# Side-chain variation in a minibinder against a HIT domain-containing protein

The target was a HIT domain-containing protein from the bacterial candidate phyla.

Target sequence: MSKKNAGHSTDHQTTDNQTKVQVSDPVRRFVDISNARHDDQRDVMRRIIAAGHCPFCRQNLERYHTPPIIKEGKYWLITTNKWPYRHTRHHWLLIGLEHWESFAEAPAAAGAELFELVAWLERQHNLPGGGVAIRFGDTDYSAGTVKHLHAQVIIPDIEADDFQPTRFKIGKG

Starting minibinder sequence: NPLIDFFQGKGFNSMFTLKILKYMYDVLKKEVDEAKRKGTLSPEEVKAQEDFIQDIADAINDML

In silico complex, binder last:
């Protein structure tokens, strides 16, 4: 959290309670960090527009998701979240092998398998504890954007010096 | 989430916002990892850039 600063233009210095950090232009920060390949906002947008379908459907997964499939059951596959939450020791995704958008669309046997696969992760990694979260249904209620049903398994790194707990948002806004 | 708010305030719908965030994460992660291997950034620069990458990751997961 960094902030402060009543409208600080030199806002990388951050302290005010704080409030929150002043939101700098994230596109400008992106260009500054990656600068040799992206000269302006138009180039960034052109590259983004080139992609456009459900990233979790099985036929598309390998296109967008580089971590390997750890295990594939009858109803779910397990992979690593490519963009893990801050302060996580592990962050896995269990992705439905069919494009379900709600619990009611999935067969009951998928629920049984979900439970077993999380227990398998617990045993395989000798997990001390964690959380399992699933968004479903209307994205105004879930806050999700990818409607394809998936579970997130999150194990916090509680020994991190600056540890903050994961806050899983439910509800748009 | 300020990153989500920024892009949606520019008129991008949720799917485009998510796509933008994923793209930015993937590019920045690669650049910062390379800079770390080459030793071209100070520890303070690495931390600042990694913090930004983590802000992006948190926003992705808030939308995932």
């Amino acid at each position: 959290m960094s902030k402060k600063n009543a409208g600080h233009s030199t806002d990388h210095q951050t302290t005010d309670n704080q409030t929150k950090v002043q939101v700098s232009d994230p596109v400008r920060r992106f260009v500054d960090i990656s600068n040799a390949r992206h000269d302006d906002q138009r180039d960034v947008m052109r590259r983004i527009i080139a992609a456009g379908h459900c990233p979790f459907c099985r036929q598309n997964l390998e296109r967008y998701h580089t971590p390997p499939i750890i295990k594939e059951g009858k109803y779910w596959l397990i992979t690593t979240n490519k963009w893990p939450y801050r302060h996580t020791r592990h962050h896995w995704l269990l992705i439905g092998l069919e494009h379900w958008e709600s619990f009611a669309e999935a067969p009951a046997a998928a629920g049984a398998e979900l439970f077993e696969l999380v227990a398998w992760l617990e045993r395989q990694h000798n997990l001390p504890g964690g959380g399992v979260a699933i968004r479903f249904g209307d994205t105004d209620y879930s806050a999700g954007t990818v409607k394809h049903l998936h579970a997130q398994v999150i194990i916090p790194d509680i020994e991190a010096d600056d540890f903050q707990p994961t806050r899983f948002k439910i509800g748009k806004g | 989430n300020p990153l989500i708010d920024f892009f949606q305030g520019k008129g991008f719908n949720s799917m485009f916002t998510l796509k933008i965030l994923k793209y930015m994460y993937d590019v920045l992660k690669k650049e910062v990892d390379e800079a770390k291997r080459k030793g071209t950034l100070s520890p303070e620069e690495v931390k600042a850039q990694e913090d930004f990458i983590q802000d992006i990751a948190d926003a992705i997961n808030d939308m995932l």

All structures and effects on binding were computed from modelled complexes rather than measured.

## 1. Ile4→Leu/Phe52→Tyr/Asn61→Lys

Where Ile4→Leu/Phe52→Tyr/Asn61→Lys was introduced, predicted affinity fell far below that of the starting design, which remained the parent (the best design so far). In binder helix 3, Phe52 had lain against target Pro26, Arg29 and Ile33, and Asn61 had hydrogen-bonded to target Asn81 and the Trp83 backbone. Ile4, in helix 1, had made no stable contact. The variant could not be placed reliably, and no single mutation could be blamed.

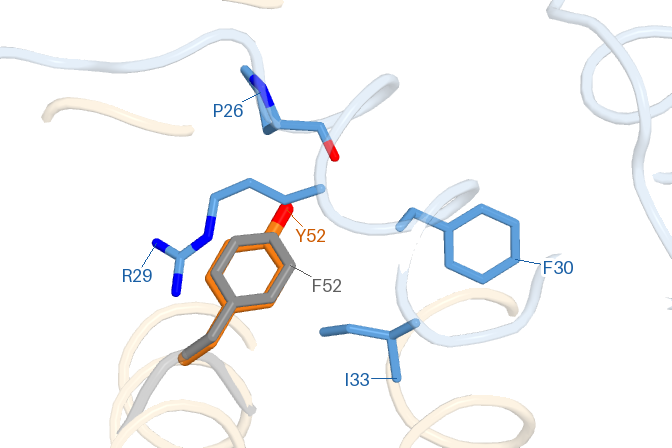
Phe52→Tyr laid onto the parent's pose, with the old side chain gray, the new one orange and target Pro26, Arg29, Phe30 and Ile33 blue. Here and below, any dashes link polar atoms that lie close in one sampled model; only those that persist from model to model count as bonds in the text.

## 2. Ala57→Thr

Per the model, Ala57→Thr probably impaired recognition of the target severely, and it was discarded. The alanine, in helix 3, had rested against target Trp83, whereas the variant had no dependable binding mode. Threonine is polar, branches close to the backbone and favors helices less than alanine, any of which may have disturbed this contact.

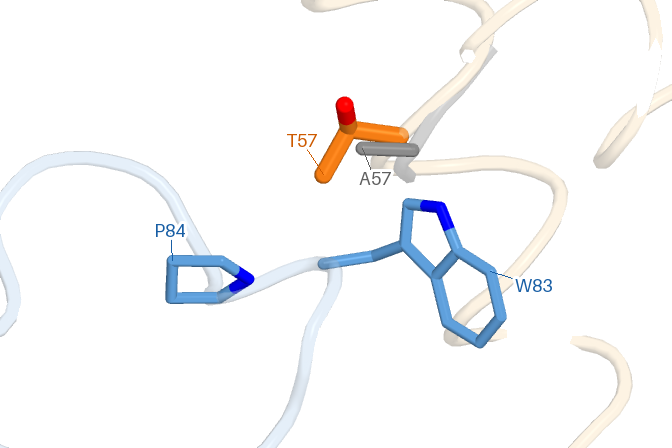
Ala57→Thr beside target Trp83 and Pro84.

## 3. Asp51→Glu/Phe52→Tyr/Asp58→Lys

The binder was altered by Asp51→Glu/Phe52→Tyr/Asp58→Lys, and its predicted grip stayed much as it was, so the parent was kept. In helix 3, Lys58 lost the aspartate's contacts with target Tyr85 and Arg86, including a salt bridge. Glu51 only grazed that arginine, and Tyr52 retained only target Pro26. The binder shifted, however, pairing its Glu31 with target Arg29, and such gains may have offset the losses.

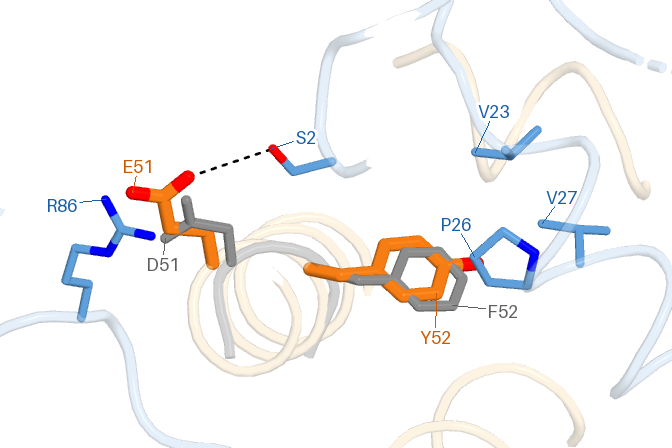
Phe52→Tyr and Asp51→Glu, with the parent laid onto the new pose, near target Pro26, Val27 and Arg86.

## 4. Thr40→Ser/Asn61→Lys/Asp62→Glu

With Thr40→Ser/Asn61→Lys/Asp62→Glu, computed affinity fell steeply, and the parent stood. Binder Thr40, in a loop, had lacked a stable partner, but Asp62 had hydrogen-bonded to target Tyr85, which binder Asn61 also touched. No reliable complex emerged. Sharing Asn61→Lys with variant 1 cast suspicion on that mutation without isolating it.

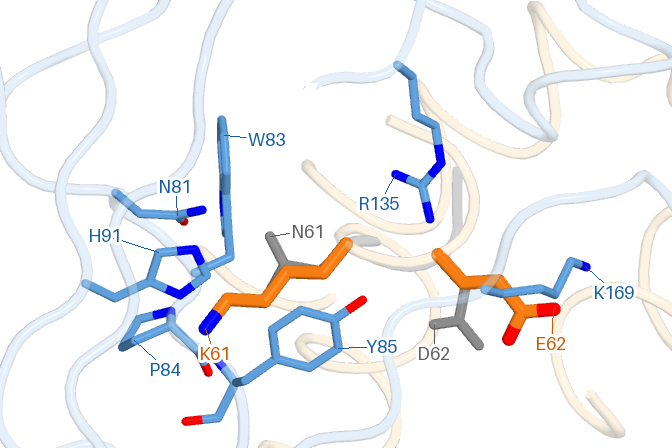
Asn61→Lys and Asp62→Glu laid onto the parent's pose, near target Asn81, Trp83, Tyr85 and Arg135.

## 5. Asp58→Glu/Asp62→Trp/Leu64→Thr

Where Asp58→Glu/Asp62→Trp/Leu64→Thr was made, modelled affinity dropped sharply, and the variant was set aside. The binder's terminal Leu64 had nestled against target Phe56 and Leu93, while its Asp58 and Asp62 had made polar contacts with target Arg86 and Tyr85, respectively. Lost hydrophobic contact or added bulk might have been responsible, but the mutations were not separated and the new pose was uncertain.

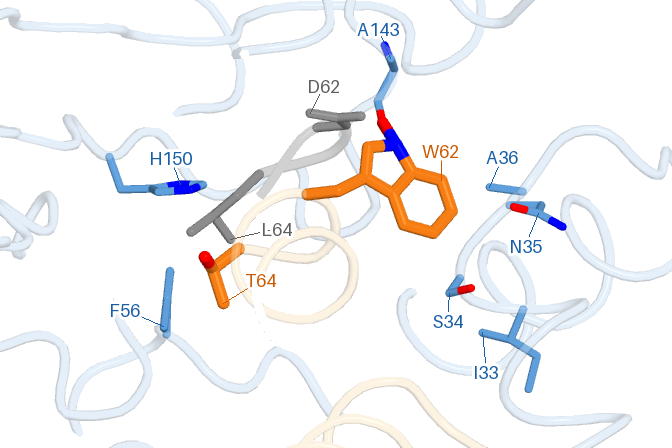
Leu64→Thr and Asp62→Trp, with target residues including Phe56, Ala143 and His150.

## 6. Leu18→Arg

According to the model, Leu18→Arg probably weakened recognition greatly, and it was not kept. The leucine, in helix 2, had sat against target Thr145. The variant found no well-defined position, perhaps because a long, charged side chain was hard to accommodate against this target loop.

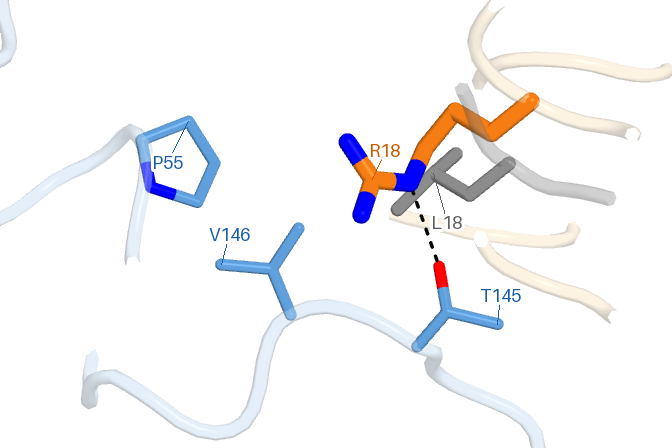
Leu18→Arg near target Pro55, Thr145 and Val146.

## 7. Phe12→Tyr

Phe12→Tyr tightened the binder's predicted grip, and this variant became the parent. The ring, in the loop between binder helices 1 and 2, exchanged target Met45 for Ser34 as the pose moved. Helix 1 lost contacts with target Pro26 and Val27 but reached Val31, and binder Glu31 formed a salt bridge with target Arg29. No hydrogen bond from the new hydroxyl was evident, so the benefit may have come from repositioning.

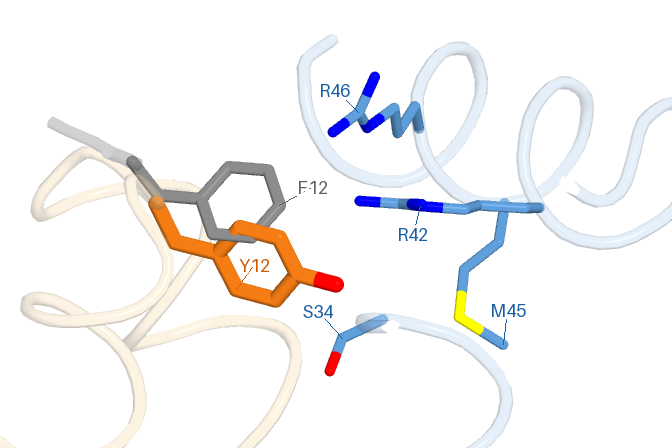
Phe12→Tyr with target Ser34, Arg42, Met45 and Arg46.

## 8. Phe16→Gln

With Phe16→Gln, predicted affinity stayed about where it was, and the parent was retained. In helix 2, the phenylalanine had touched target Met45 and Ile49, whereas glutamine kept only Ile49. The pose shifted, bringing binder Phe7, Lys10 and Tyr12 to target Val31 and breaking the hydrogen bond from binder Asp26 to target Trp83. The ring at position 16 thus appeared dispensable.

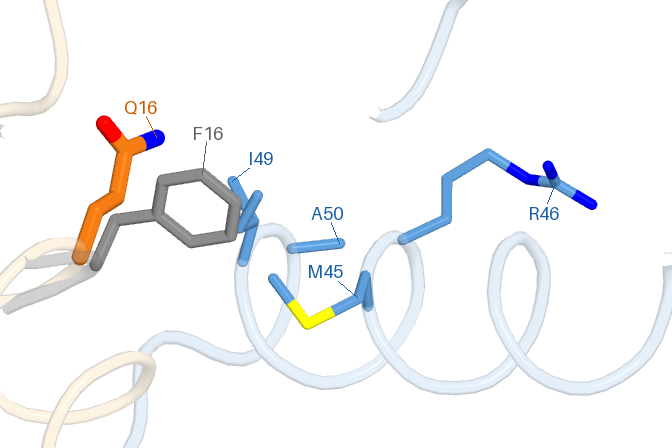
Phe16→Gln beside target Met45, Arg46, Ile49 and Ala50.

## 9. Asp26→Leu

Where Asp26→Leu was introduced, expected affinity plunged, and the mutation was rejected. This helix 2 aspartate had formed a salt bridge with target Lys82 and a hydrogen bond with Trp83. Leucine could supply neither, and no credible pose was obtained. Since variant 8 had lost the hydrogen bond without net cost, the charge pair was plausibly the more important.

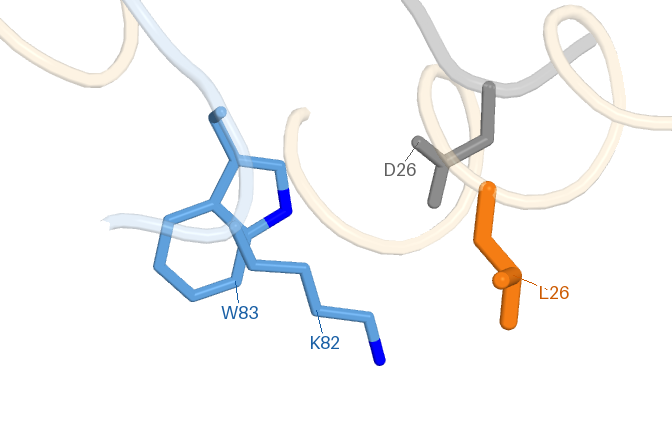
Asp26→Leu beside target Lys82 and Trp83.

## 10. Asn61→Lys

Per the model, Asn61→Lys alone probably impaired recognition severely, leaving the parent in place. The asparagine had hydrogen-bonded to target Asn81 and the Trp83 backbone while lying against Tyr85. Lysine is longer and cannot accept a hydrogen bond at its charged tip, so it presumably did not fit this network, and the complex was poorly defined. This mutation could have sufficed to explain variants 1 and 4.

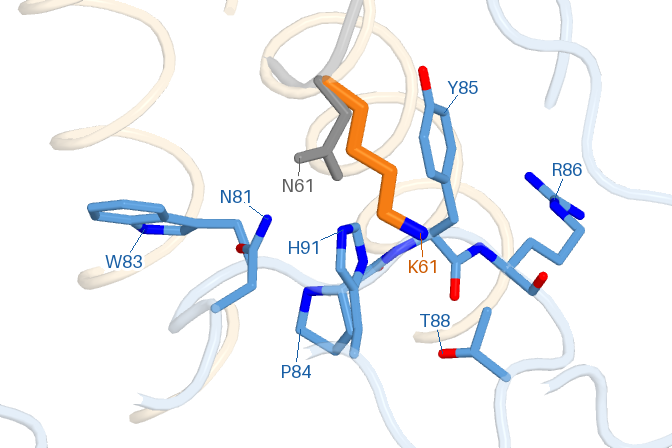
Asn61→Lys laid onto the parent's pose, near target Asn81, Trp83 and Tyr85.

## 11. Phe6→Tyr/Phe16→Gln/Met63→Leu

The binder was altered by Phe6→Tyr/Phe16→Gln/Met63→Leu. Its modelled grip tightened, and all three mutations passed into the parent. Tyr6 still met target Val31, Gln16 kept target Ile49 but not Met45, and Leu63 preserved a backbone-to-backbone hydrogen bond with target Thr145. In the shifted pose, binder Tyr12 moved from target Ser34 to Ile49, and binder Lys19 reached target Ile48. Phe16→Gln alone had been neutral, so the gain seemed to require at least one of the others.

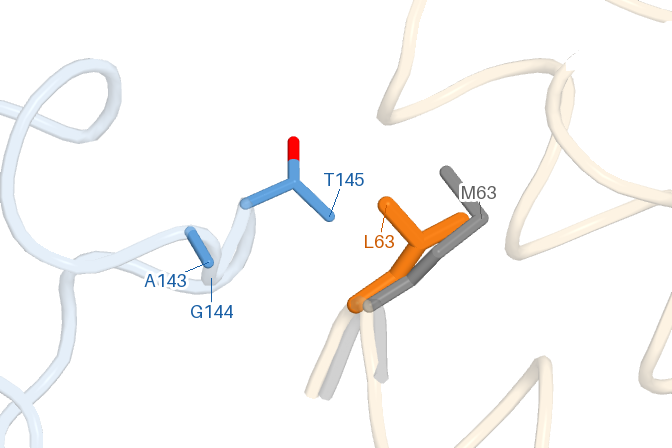
Met63→Leu beside target Ala143, Gly144 and Thr145.

## 12. Lys22→Met

With Lys22→Met, predicted affinity rose greatly, and the variant became the parent. The lysine, in helix 2, had leaned on target Trp83, and methionine kept this contact while adding target Tyr64. A flexible, uncharged side chain probably suited these aromatic neighbors better than one ending in a charge. The pose also adjusted, bringing binder Leu3 and Tyr6 onto target Phe30 and letting that tyrosine hydrogen-bond to target Ser34.

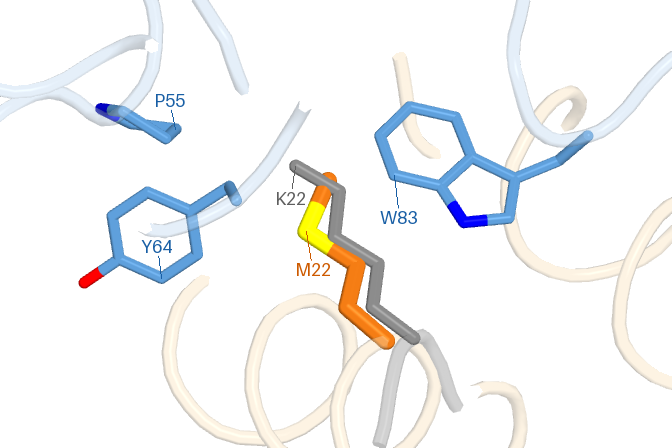
Lys22→Met with target Pro55, Tyr64 and Trp83.

## 13. Glu45→Leu

Where Glu45→Leu was made, computed affinity was essentially preserved, and the mutation was not adopted. Neither side chain at this helix 3 position engaged the target consistently, which probably explained the indifference. Helix 1 traded some contacts, with binder Tyr6 leaving target Phe30 and Ser34 for Val27 and Val31.

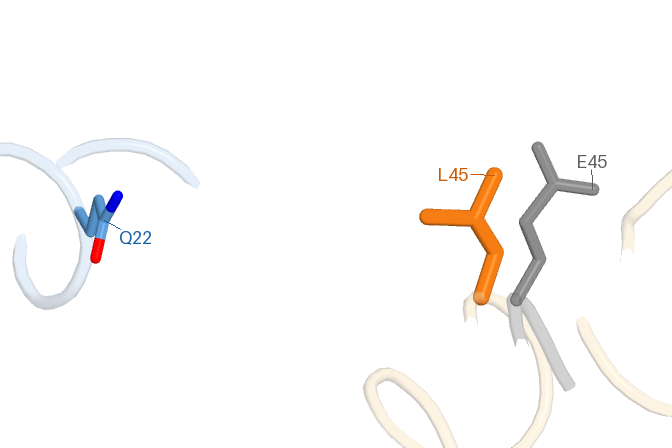
Glu45→Leu with target Gln22.

## 14. Lys19→Val/Tyr23→Ile/Leu63→Ser

In the model, Lys19→Val/Tyr23→Ile/Leu63→Ser probably impaired recognition, and the parent was kept. In helix 2, Val19 retained target Ile48 and Tyr64 and added Ile49, but lost the lysine's hydrogen bond to the target His53 backbone. Ile23 met target Phe30 and Ile49 instead of Val44 and Ile48. Ser63 extended its backbone bonding from target Thr145 to Val146. The helix 2 losses may have outweighed the gains, although the pose moved and no mutation was tested alone.

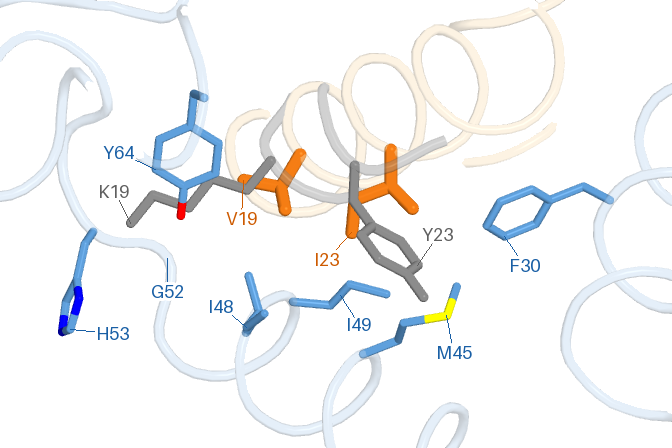
Lys19→Val and Tyr23→Ile near target Phe30, Ile48, Ile49, His53 and Tyr64.

## 15. Met24→Tyr/Phe52→Tyr/Ala57→Phe

Met24→Tyr/Phe52→Tyr/Ala57→Phe left the predicted grip much as it was, and the parent was unchanged. Tyr24, in helix 2, kept target Phe30 and Ser34 but lost Ile33, while Tyr52 exchanged target Pro26 and Val27 for Arg29 and Ile33. Phe57 touched target Pro84 as well as Trp83. Position 57 could therefore hold a ring, at least alongside these mutations, so size alone was unlikely to explain the threonine result.

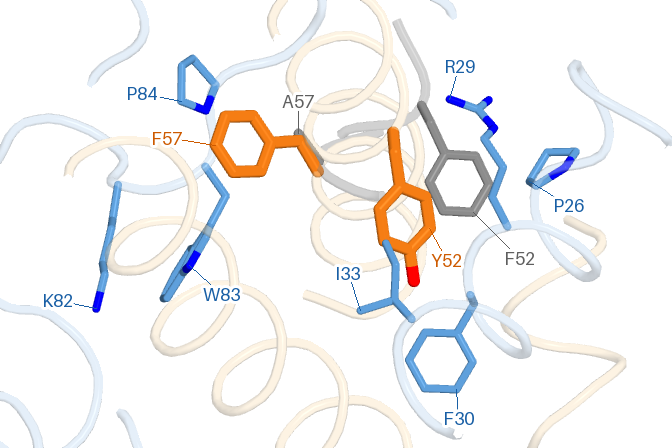
Phe52→Tyr and Ala57→Phe near target Arg29, Phe30, Ile33, Trp83 and Pro84.

## 16. Ala57→Trp

With Ala57→Trp, modelled affinity fell sharply, and the mutation was discarded. Like phenylalanine, tryptophan reached target Trp83 and Pro84. However, hydrogen bonds from binder Met15, Tyr25 and Gln54 to target Thr145, Lys82 and Pro84, respectively, disappeared. The larger indole may have crowded the interface, or the accompanying mutations in variant 15 may have compensated for a ring here.

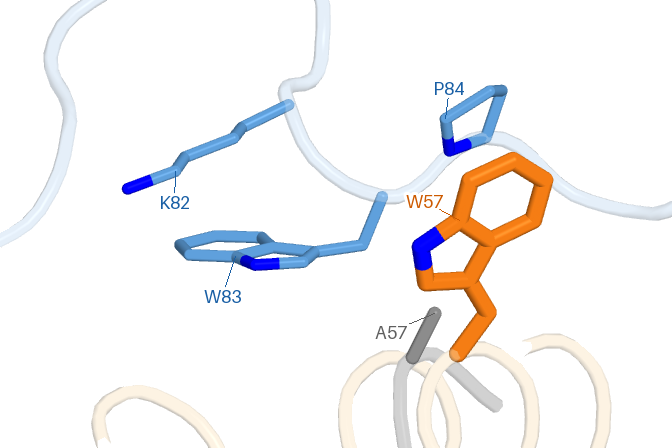
Ala57→Trp beside target Lys82, Trp83 and Pro84.

## The best design and the target's preferences

Variant 12 ranked best, with predicted binding far stronger than that of the starting design. It carried Phe6→Tyr/Phe12→Tyr/Phe16→Gln/Lys22→Met/Met63→Leu.

Final sequence: NPLIDYFQGKGYNSMQTLKILMYMYDVLKKEVDEAKRKGTLSPEEVKAQEDFIQDIADAINDLL

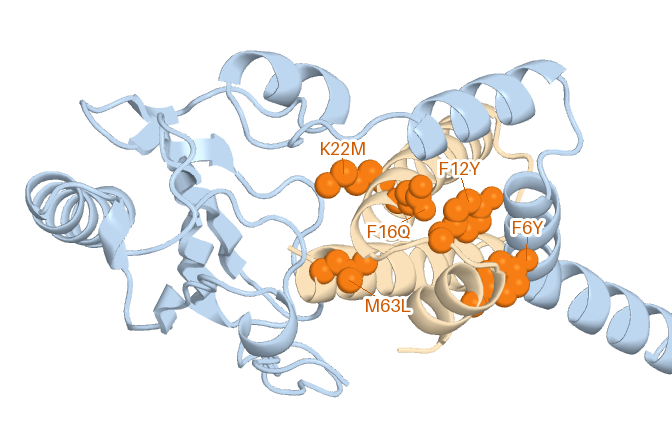
The final complex, with the target pale blue, the binder pale orange and side chains differing from the start as orange spheres.

The predictions favored a binder that met the target loop from Asn81 to Arg86 with both nonpolar and polar side chains. Single mutations supported a flexible hydrophobic residue at binder position 22 against target Tyr64 and Trp83, an acid at 26 opposite target Lys82, and asparagine at 61 bonding to target Asn81 and Trp83. Alanine was the safest choice at 57. Elsewhere, leucine was preferred at 18, against target Thr145, and tyrosine at 12.

The remaining modelled interface was largely hydrophobic and less directly tested. Binder Leu3, Tyr6, Phe7, Met24 and Phe52 surrounded target Phe30, binder Lys19, Ile20 and Tyr23 covered target Ile48, and binder Leu64 met target Phe56. Binder positions 16 and 45 tolerated change, as did 24, 51, 52 and 58 in certain combinations. The predictions argued most clearly against arginine at 18, leucine at 26, threonine or tryptophan at 57, and lysine at 22 or 61.